# Reshaping a nanobody against a SnoaL-like protein

The target is a SnoaL-like domain-containing protein from Actinomycetes, possibly a single domain of it.

Target sequence: MTDSALLASLLERVQLLEDKAAIHEVLTAYGPAVDAGDAEAVGELWAEDAVYDVDIRLMEGRDAIMKMVRTRPHQDYIEEGCGHLLDPVHIRVDGDTAVATCHSLLLRRNADSDSFRVWRVSANRFELARIDGSWKIVRRTSRLLDGSTAARDLLASARR

Starting nanobody: QVQLVESGGGLVQAGGSLRLSCAASRRTSLFGGMAWFRQAPGKEREFVAKISWSDGSTTYGDSVKGRFTISRDKGKNTVYLQMDSLKPEDTAVYYCAALAWESDGNDEEYFDYWGQGTQVTVSS

Modelled complex:
């Protein structure tokens, strides 16, 4: 292997590690931003024409996703107490695109007690792209893990 | 695509009973809740009853409280409205509606999905 070929190989490996780290930062920022009600911070994570597909709900475009943050019922969840948590993500990078999979939990505070309930457990698949030097979410698909095959198939898609 | 289909409407004498059904094309676990609304001729659409999935709670409009009962059948993707002690003023088109997300509000603006409606006529 020539010194030029070795250098090119090392740069490729570094780029991969940097890309995975950047994608991890984008995905882990979502929960805190959405729970803080910070629609601008949420919007920065998504491509302008991104799609957020949540079971029976479809949000087309960054503006629709930001509107979800600003409006009911999300504002009701924040006021009552909630958490949008992701577990550790599995990330696969292919050049300027990437796929990530994980679970998500939606926790809600019980109004008459000091406890929280786990209301929803969902499978998530993120499709990301490098846009103008930054990683952005292009599509997020979320499916409720209520025993249906749709959610399990979504998690299984990580191996492909 | 979510579709809601009401059934069980018809003609009934005052004091009688009727049971409406709303079949959803998707699992009801995917919604925040489901509700019934009604619209009498020449009047605005009125909230009748709501059931929430997160805690199973129910809410009723004042004019039907004590007479109507909303319930669900998890296995059949179906919500019911049991209407007892019917009055002529209950005559209306009854609509099934579903919330995409749970909400404490009963305003029709919170409901993302609507059925075509079923006619209920209560004769005096």
């Amino acid at each position: 292997m020539t010194d030029s070929a070795l250098l090119a190989s090392l740069l490729e490996r570094v780029q991969l590690l940097e890309d995975k780290a950047a994608i991890h930062e984008v995905l882990t920022a979502y929960g805190p931003a959405v729970d803080a009600g910070d629609a601008e911070a949420v919007g920065e994570l998504w491509a302008e024409d991104a799609v957020y597909d949540v079971d029976i709900r479809l949000m087309e475009g960054r503006d629709a996703i930001m509107k979800m943050v600003r409006t009911r019922p999300h504002q009701d969840y924040i006021e009552e107490g909630c958490g949008h948590l992701l577990d550790p993500v599995h990330i696969r990078v292919d050049g300027d695109t990437a796929v990530a999979t994980c679970h998500s939990l939606l926790l809600r505070r019980n109004a008459d007690s000091d406890s929280f309930r786990v209301w929803r457990v969902s499978a998530n698949r993120f499709e990301l792209a490098r846009i103008d030097g930054s990683w952005k979410i292009v599509r997020r698909t979320s499916r409720l893990l209520d025993g249906s095959t749709a959610a399990r198939d979504l998690l299984a898609s990580a191996r492909r | 695509q979510v579709q809601l289909v009401e059934s069980g409407g018809g003609l009934v004498q005052a004091g009688g009973s009727l049971r409406l059904s709303c079949a959803a094309s998707r699992r009801t676990s995917l919604f925040g809740g489901m509700a019934w609304f009604r619209q009498a001729p020449g009047k605005e659409r009125e909230f009748v009853a709501k059931i929430s999935w997160s805690d199973g709670s129910t809410t009723y409009g004042d004019s039907v409280k004590g007479r109507f009962t909303i319930s669900r059948d998890k296995g059949k993707n179906t919500v019911y409205l049991q209407m007892d002690s019917l009055k002529p003023e209950d005559t209306a088109v009854y609509y099934c509606a579903a919330l995409a997300w749970e909400s404490d509000g009963n305003d029709e603006e919170y409901f993302d999905y609507w059925g075509q409606g079923t006619q209920v006529t209560v004769s005096s």

The site spans helix, strand and loop, mixing greasy target residues (I56, P73, W119) with charged ones (R57, R108, D146). Every structure and outcome here is a computer prediction, untested by experiment.

Each step makes replacements in the nanobody and compares the variant with the parent, the best design so far. Only improvements carry forward. Numbering is sequential along each chain, and residues are the nanobody's unless marked as the target's.

## Step 1: R26→K + L30→F + Y113→T

R26, L30 and Y113 all touch target I56, and L30 also reaches target D55, R57 and L144. Should we worry about replacing them?

Result: Yes, binding is predicted to worsen. No reliable pose emerges, perhaps because the cluster around target I56 is disturbed.

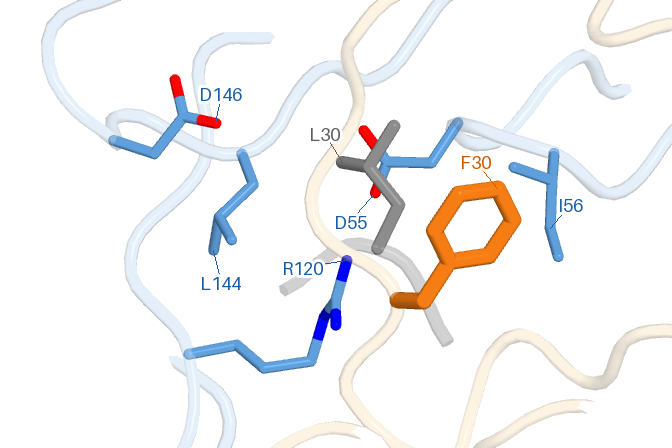
L30→F near target D55, I56 and L144, with the old side chain gray, the new one orange and target residues blue. In every panel, a dashed line is a polar contact in that particular model; the discussion ignores those that don't recur across predictions.

## Step 2: Y113→E

Y113, in CDR3, rests against target I56 and hydrogen-bonds to its backbone. Which binds more strongly, variant or parent?

Result: The parent, by prediction. The variant's placement is uncertain, and a charged glutamate is probably a poor substitute for a ring beside isoleucine.

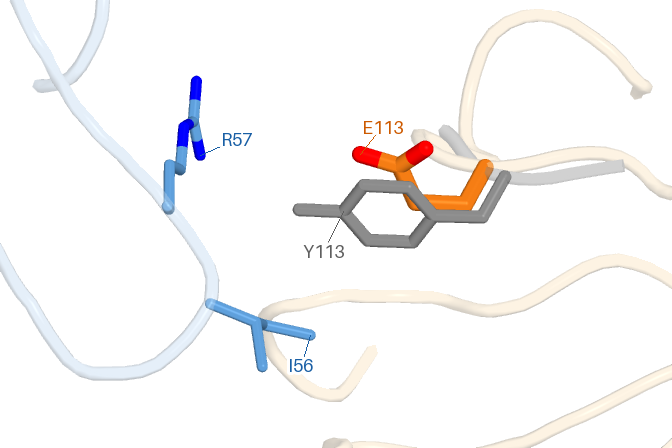
Y113→E beside target I56 and R57.

## Step 3: S54→R + A100→G + S103→D

S54 leans on target W119, A100 makes a backbone hydrogen bond to target R57, and S103 grazes target D76. Does this trio help or hurt?

Result: It is predicted to hurt, leaving no dependable pose. Both new charges could meet like charges on the target, but neither is tested alone.

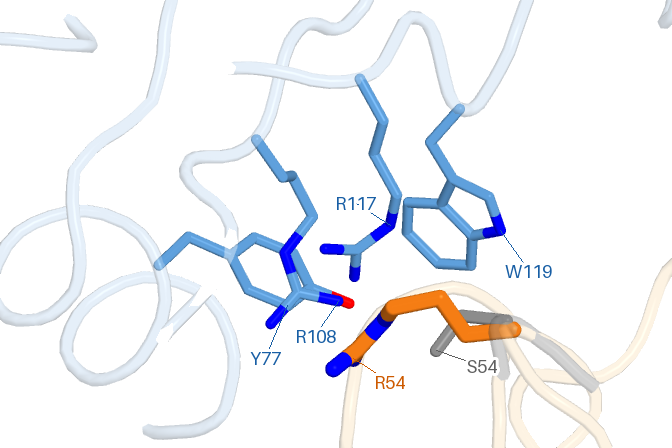
S54→R overlaid on the parent's pose, near target R108, R117 and W119.

## Step 4: W101→Q

W101, in CDR3, lies against target V54, R57 and P73. Could glutamine here damage binding?

Result: Yes, weaker binding is expected. The variant finds no convincing pose, suggesting that this patch needs tryptophan's broad, largely nonpolar surface.

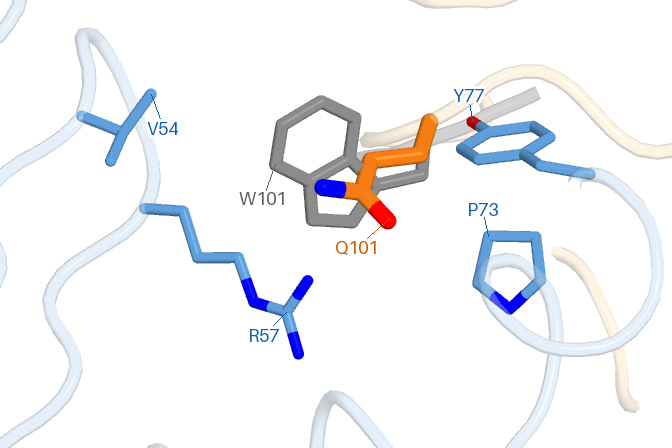
W101→Q near target V54, R57 and P73.

## Step 5: S29→W + W101→E

S29, in CDR1, hydrogen-bonds to target R120 and D146, while W101 covers target V54, R57 and P73. How does the variant rank?

Result: Far below the parent in predicted binding, with no trustworthy pose. Losing W101 already hurts, and bulk at 29 may add to the damage.

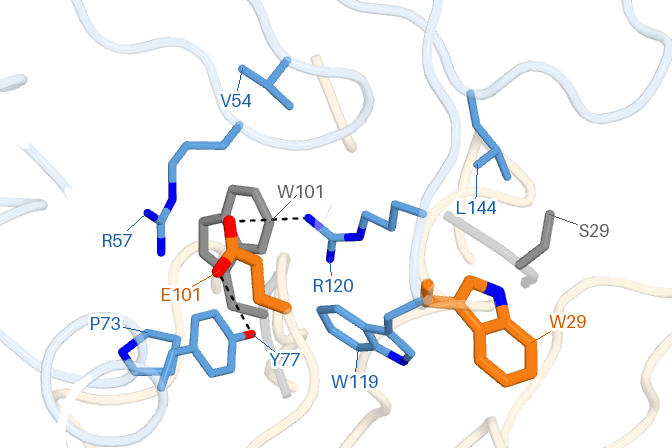
S29→W + W101→E among target R57, P73, R120 and L144.

## Step 6: W53→M

W53, in CDR2, has no lasting contact with the target. Does methionine help or hurt?

Result: It helps in the prediction, and becomes part of the parent. M53 makes no steady contact either, though Y110 gains a hydrogen bond to target R72. The effect seems indirect, and the contacts leave its cause unclear.

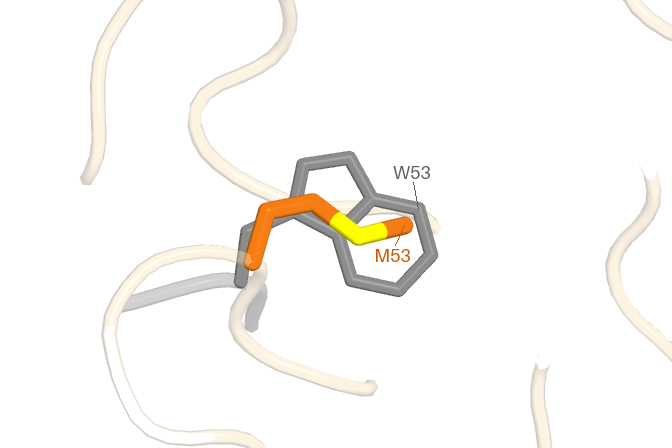
W53→M, with no target residue close enough to draw.

## Step 7: S54→G + D112→N

S54 sits against target W119, and D112 forms a salt bridge with target R57. Is replacing them a risk?

Result: No, predicted binding stays about the same, so the parent stands. G54 only brushes target W119, N112 has no steady partner, and Y110 loses its hydrogen bond to target R72. These contacts appear dispensable here.

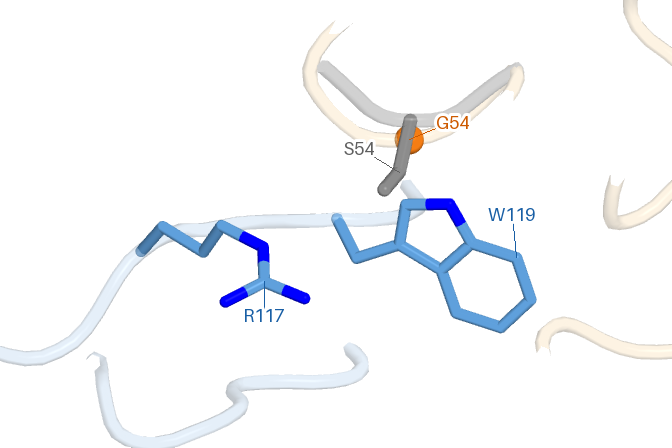
S54→G beside target R117 and W119.

## Step 8: S29→M + S54→N

S29 hydrogen-bonds to target D146, and S54 touches target W119. Does variant or parent bind better?

Result: The parent is predicted to bind far better. The variant has no clear pose, and either larger side chain could be crowding the interface.

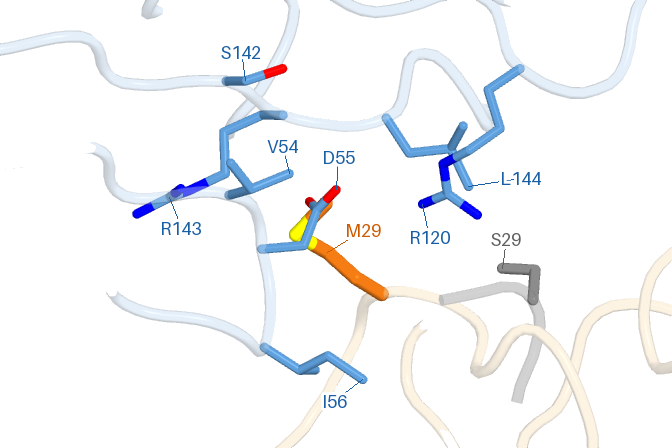
S29→M overlaid on the parent's pose, near target I56, R120 and L144.

## Step 9: G32→I + S103→R

G32, in CDR1, just skims target W119, and S103 has no steady partner. Does enlarging them help or hurt?

Result: It is predicted to hurt badly, with no settled pose. Isoleucine may not fit where glycine does, or arginine may repel target R72.

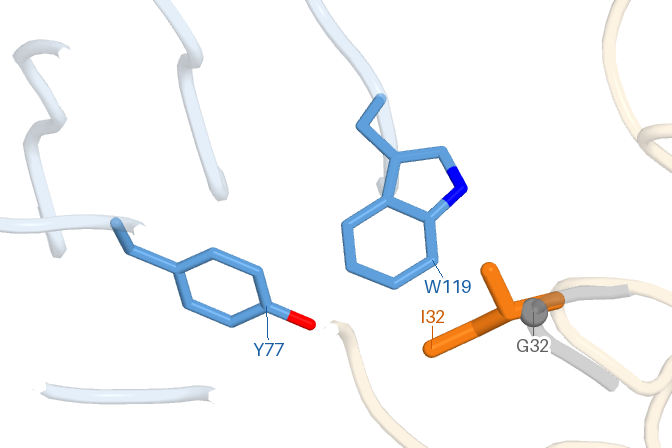
G32→I overlaid on the parent's pose, near target Y77 and W119.

## Step 10: S54→T + Y110→F + Y113→R

S54 touches target W119, while Y110 and Y113 pack against and hydrogen-bond to target R72 and I56, respectively. Might these replacements wreck binding?

Result: Yes, predicted binding falls sharply, and the pose is unreliable. Losing the ring at 113 is a plausible cause, given step 2, but the others may contribute.

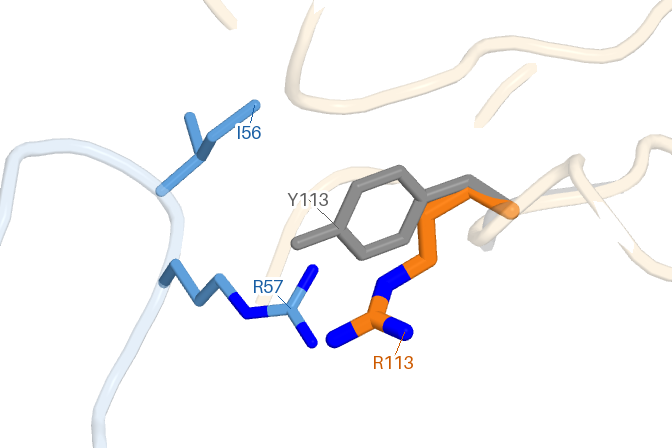
Y113→R overlaid on the parent's pose, beside target I56 and R57.

## Step 11: S103→F + Y113→F

S103 makes no sustained contact, whereas Y113 meets target I56 with both ring and hydrogen bond. Which ranks higher, variant or parent?

Result: The variant is predicted to bind more strongly and becomes the parent. F103 settles against target R72 and P73, F113 keeps its hold on target I56 without the hydrogen bond, and D104 gains a salt bridge with target R108. Added packing at 103 may explain the gain, and the ring at 113 seems to matter more than the hydroxyl.

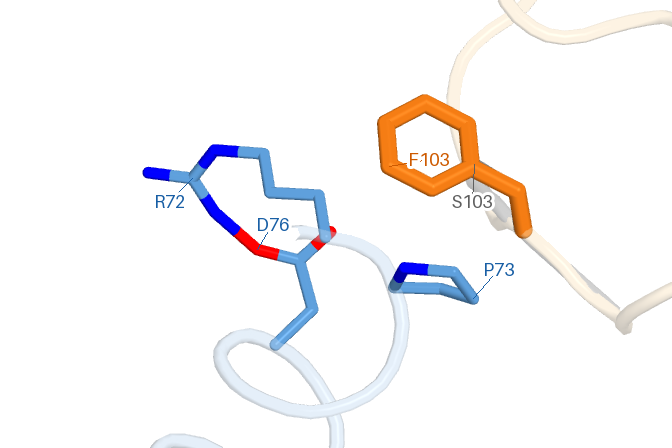
S103→F near target R72, P73 and D76.

## Step 12: L30→V + M34→I + E102→G

L30 touches target D55, I56 and L144, and M34 has no steady contact. E102 forms salt bridges with target R108 and R117, leans on target W119 and makes a backbone hydrogen bond to target Y77. Do the replacements help or hurt?

Result: They help greatly in the prediction, and all three carry forward. V30 keeps target D55 and I56, I34 stays off the interface, and G102 retains only the backbone bond. Elsewhere, R27 gains a hydrogen bond to target D146's backbone and contact with target S148, while M53's backbone bonds to target W119. Smaller side chains may let the loops seat more closely, though no replacement can be credited alone.

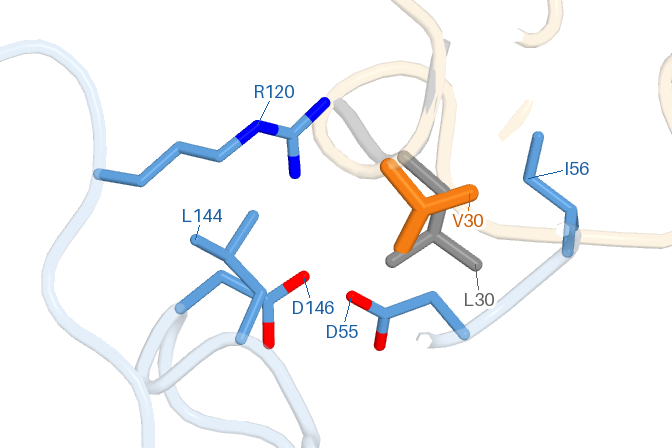
L30→V near target D55, I56 and L144.

## Step 13: S54→D + W101→I + Y110→M

S54 now hydrogen-bonds to target R108 and R117, W101 contacts target R57, M59, M68 and P73, and Y110 hydrogen-bonds to target R72. Is there cause for concern?

Result: Yes, binding is expected to be much weaker, and no firm pose remains. Aspartate could suit the target's arginines, but isoleucine probably cannot cover W101's patch.

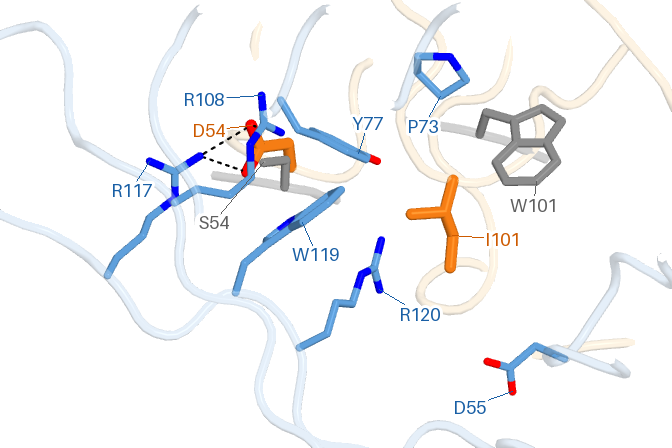
S54→D + W101→I among target P73, R108, R117 and W119.

## Step 14: S29→R + F103→W

S29 hydrogen-bonds to target D146, and F103 rests on target R72 and P73. How do variant and parent compare?

Result: The parent is far stronger in the prediction, and the variant's pose is doubtful. Arginine could pair with target D146 in principle, but either replacement may be too large.

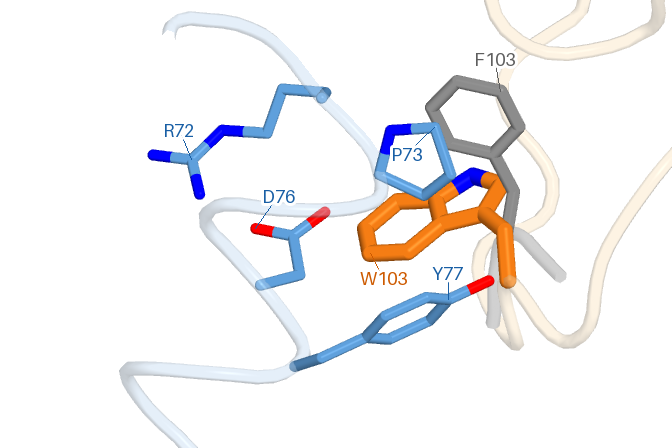
F103→W near target R72, P73 and Y77.

## Step 15: G32→L + A100→P

G32 lies at the edge of target W119, and A100's backbone hydrogen-bonds to target R57. Does this pair help or hurt?

Result: It hurts severely, by prediction, yielding no credible pose. Proline restricts the backbone and lacks an amide hydrogen, while leucine may crowd position 32.

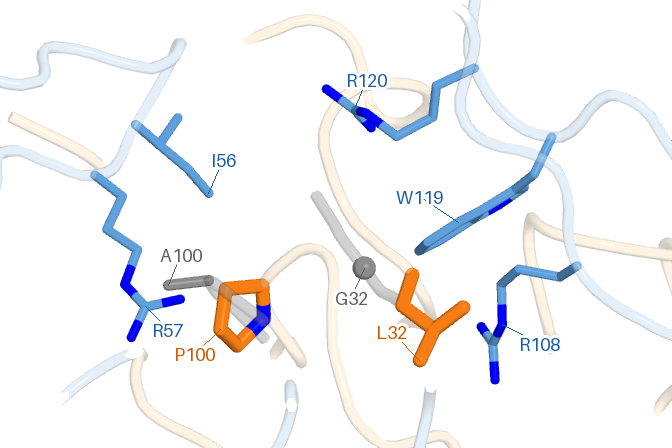
G32→L + A100→P near target R57 and W119.

## Step 16: S29→Y

S29's small hydroxyl side chain bonds to target D146. Should a tyrosine here worry us?

Result: Yes, predicted binding drops steeply, with no well-defined pose. Tyrosine also carries a hydroxyl, so size is the likely problem, consistent with the tryptophan, methionine and arginine variants.

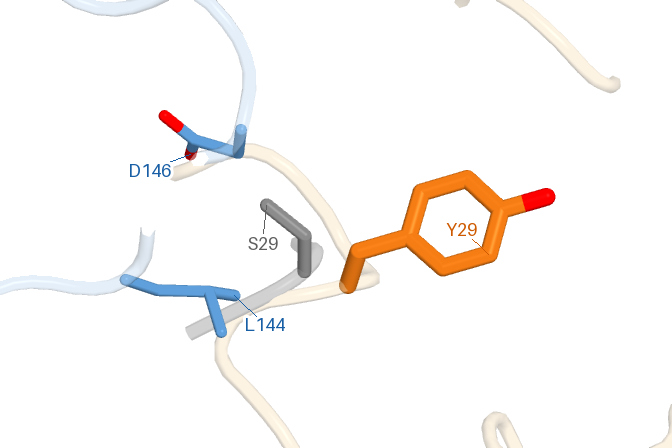
S29→Y beside target L144 and D146.

## Step 17: G102→E + F103→N

G102's backbone hydrogen-bonds to target Y77, and F103 covers target R72 and P73. Which binds more tightly, variant or parent?

Result: The parent, by a wide predicted margin. E102 regains its salt bridges with target R108 and R117, and R26 bonds to target D55's backbone, but N103 touches only target P73. M53 loses its hydrogen bond to target W119, and S54 loses bonds to target R108 and R117. Glutamate may displace CDR2 from these residues, though the lost ring at 103 could also matter.

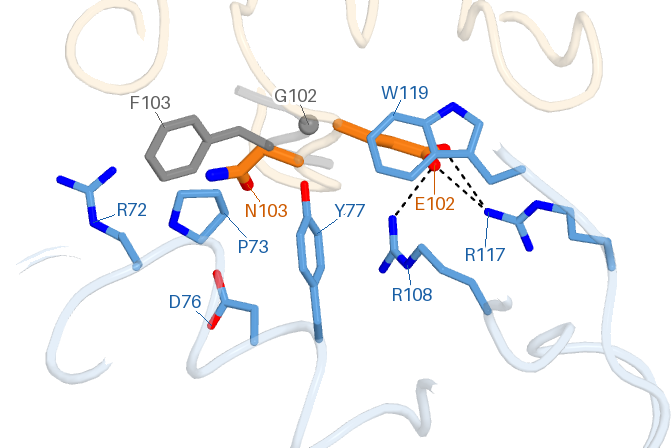
G102→E + F103→N among target R72, P73, R108 and R117.

## What this target wants

The best design comes from step 12 and carries L30→V + M34→I + W53→M + E102→G + S103→F + Y113→F. It has a confidently modelled interface and far better predicted binding than the start.

Final nanobody: QVQLVESGGGLVQAGGSLRLSCAASRRTSVFGGIAWFRQAPGKEREFVAKISMSDGSTTYGDSVKGRFTISRDKGKNTVYLQMDSLKPEDTAVYYCAALAWGFDGNDEEYFDFWGQGTQVTVSS

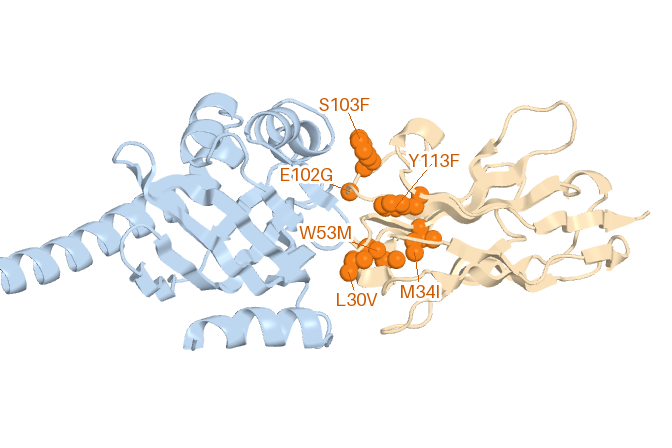
The final complex, with the target pale blue, the nanobody pale orange and changed side chains as orange spheres.

The predictions favor aromatic rings in CDR3: W101 against target R57, M59, M68 and P73, F103 against target R72 and P73, and F113 joining V2, R26, V30 and F31 around target I56. They also favor small S29 bonding to target D146, with R27 supplying a salt bridge, and methionine over tryptophan at 53.

On evidence from combined replacements, they favor keeping 32, 54 and 102 small, so that CDR2 can reach target R108, R117 and W119. The backbones of A100 and G102 bond to target R57 and Y77.

The changes to avoid, by these predictions, are bulk at 29 and losing the ring at 101 or 113. Extra salt bridges are no guarantee of stronger predicted binding, and fit seems to count for more.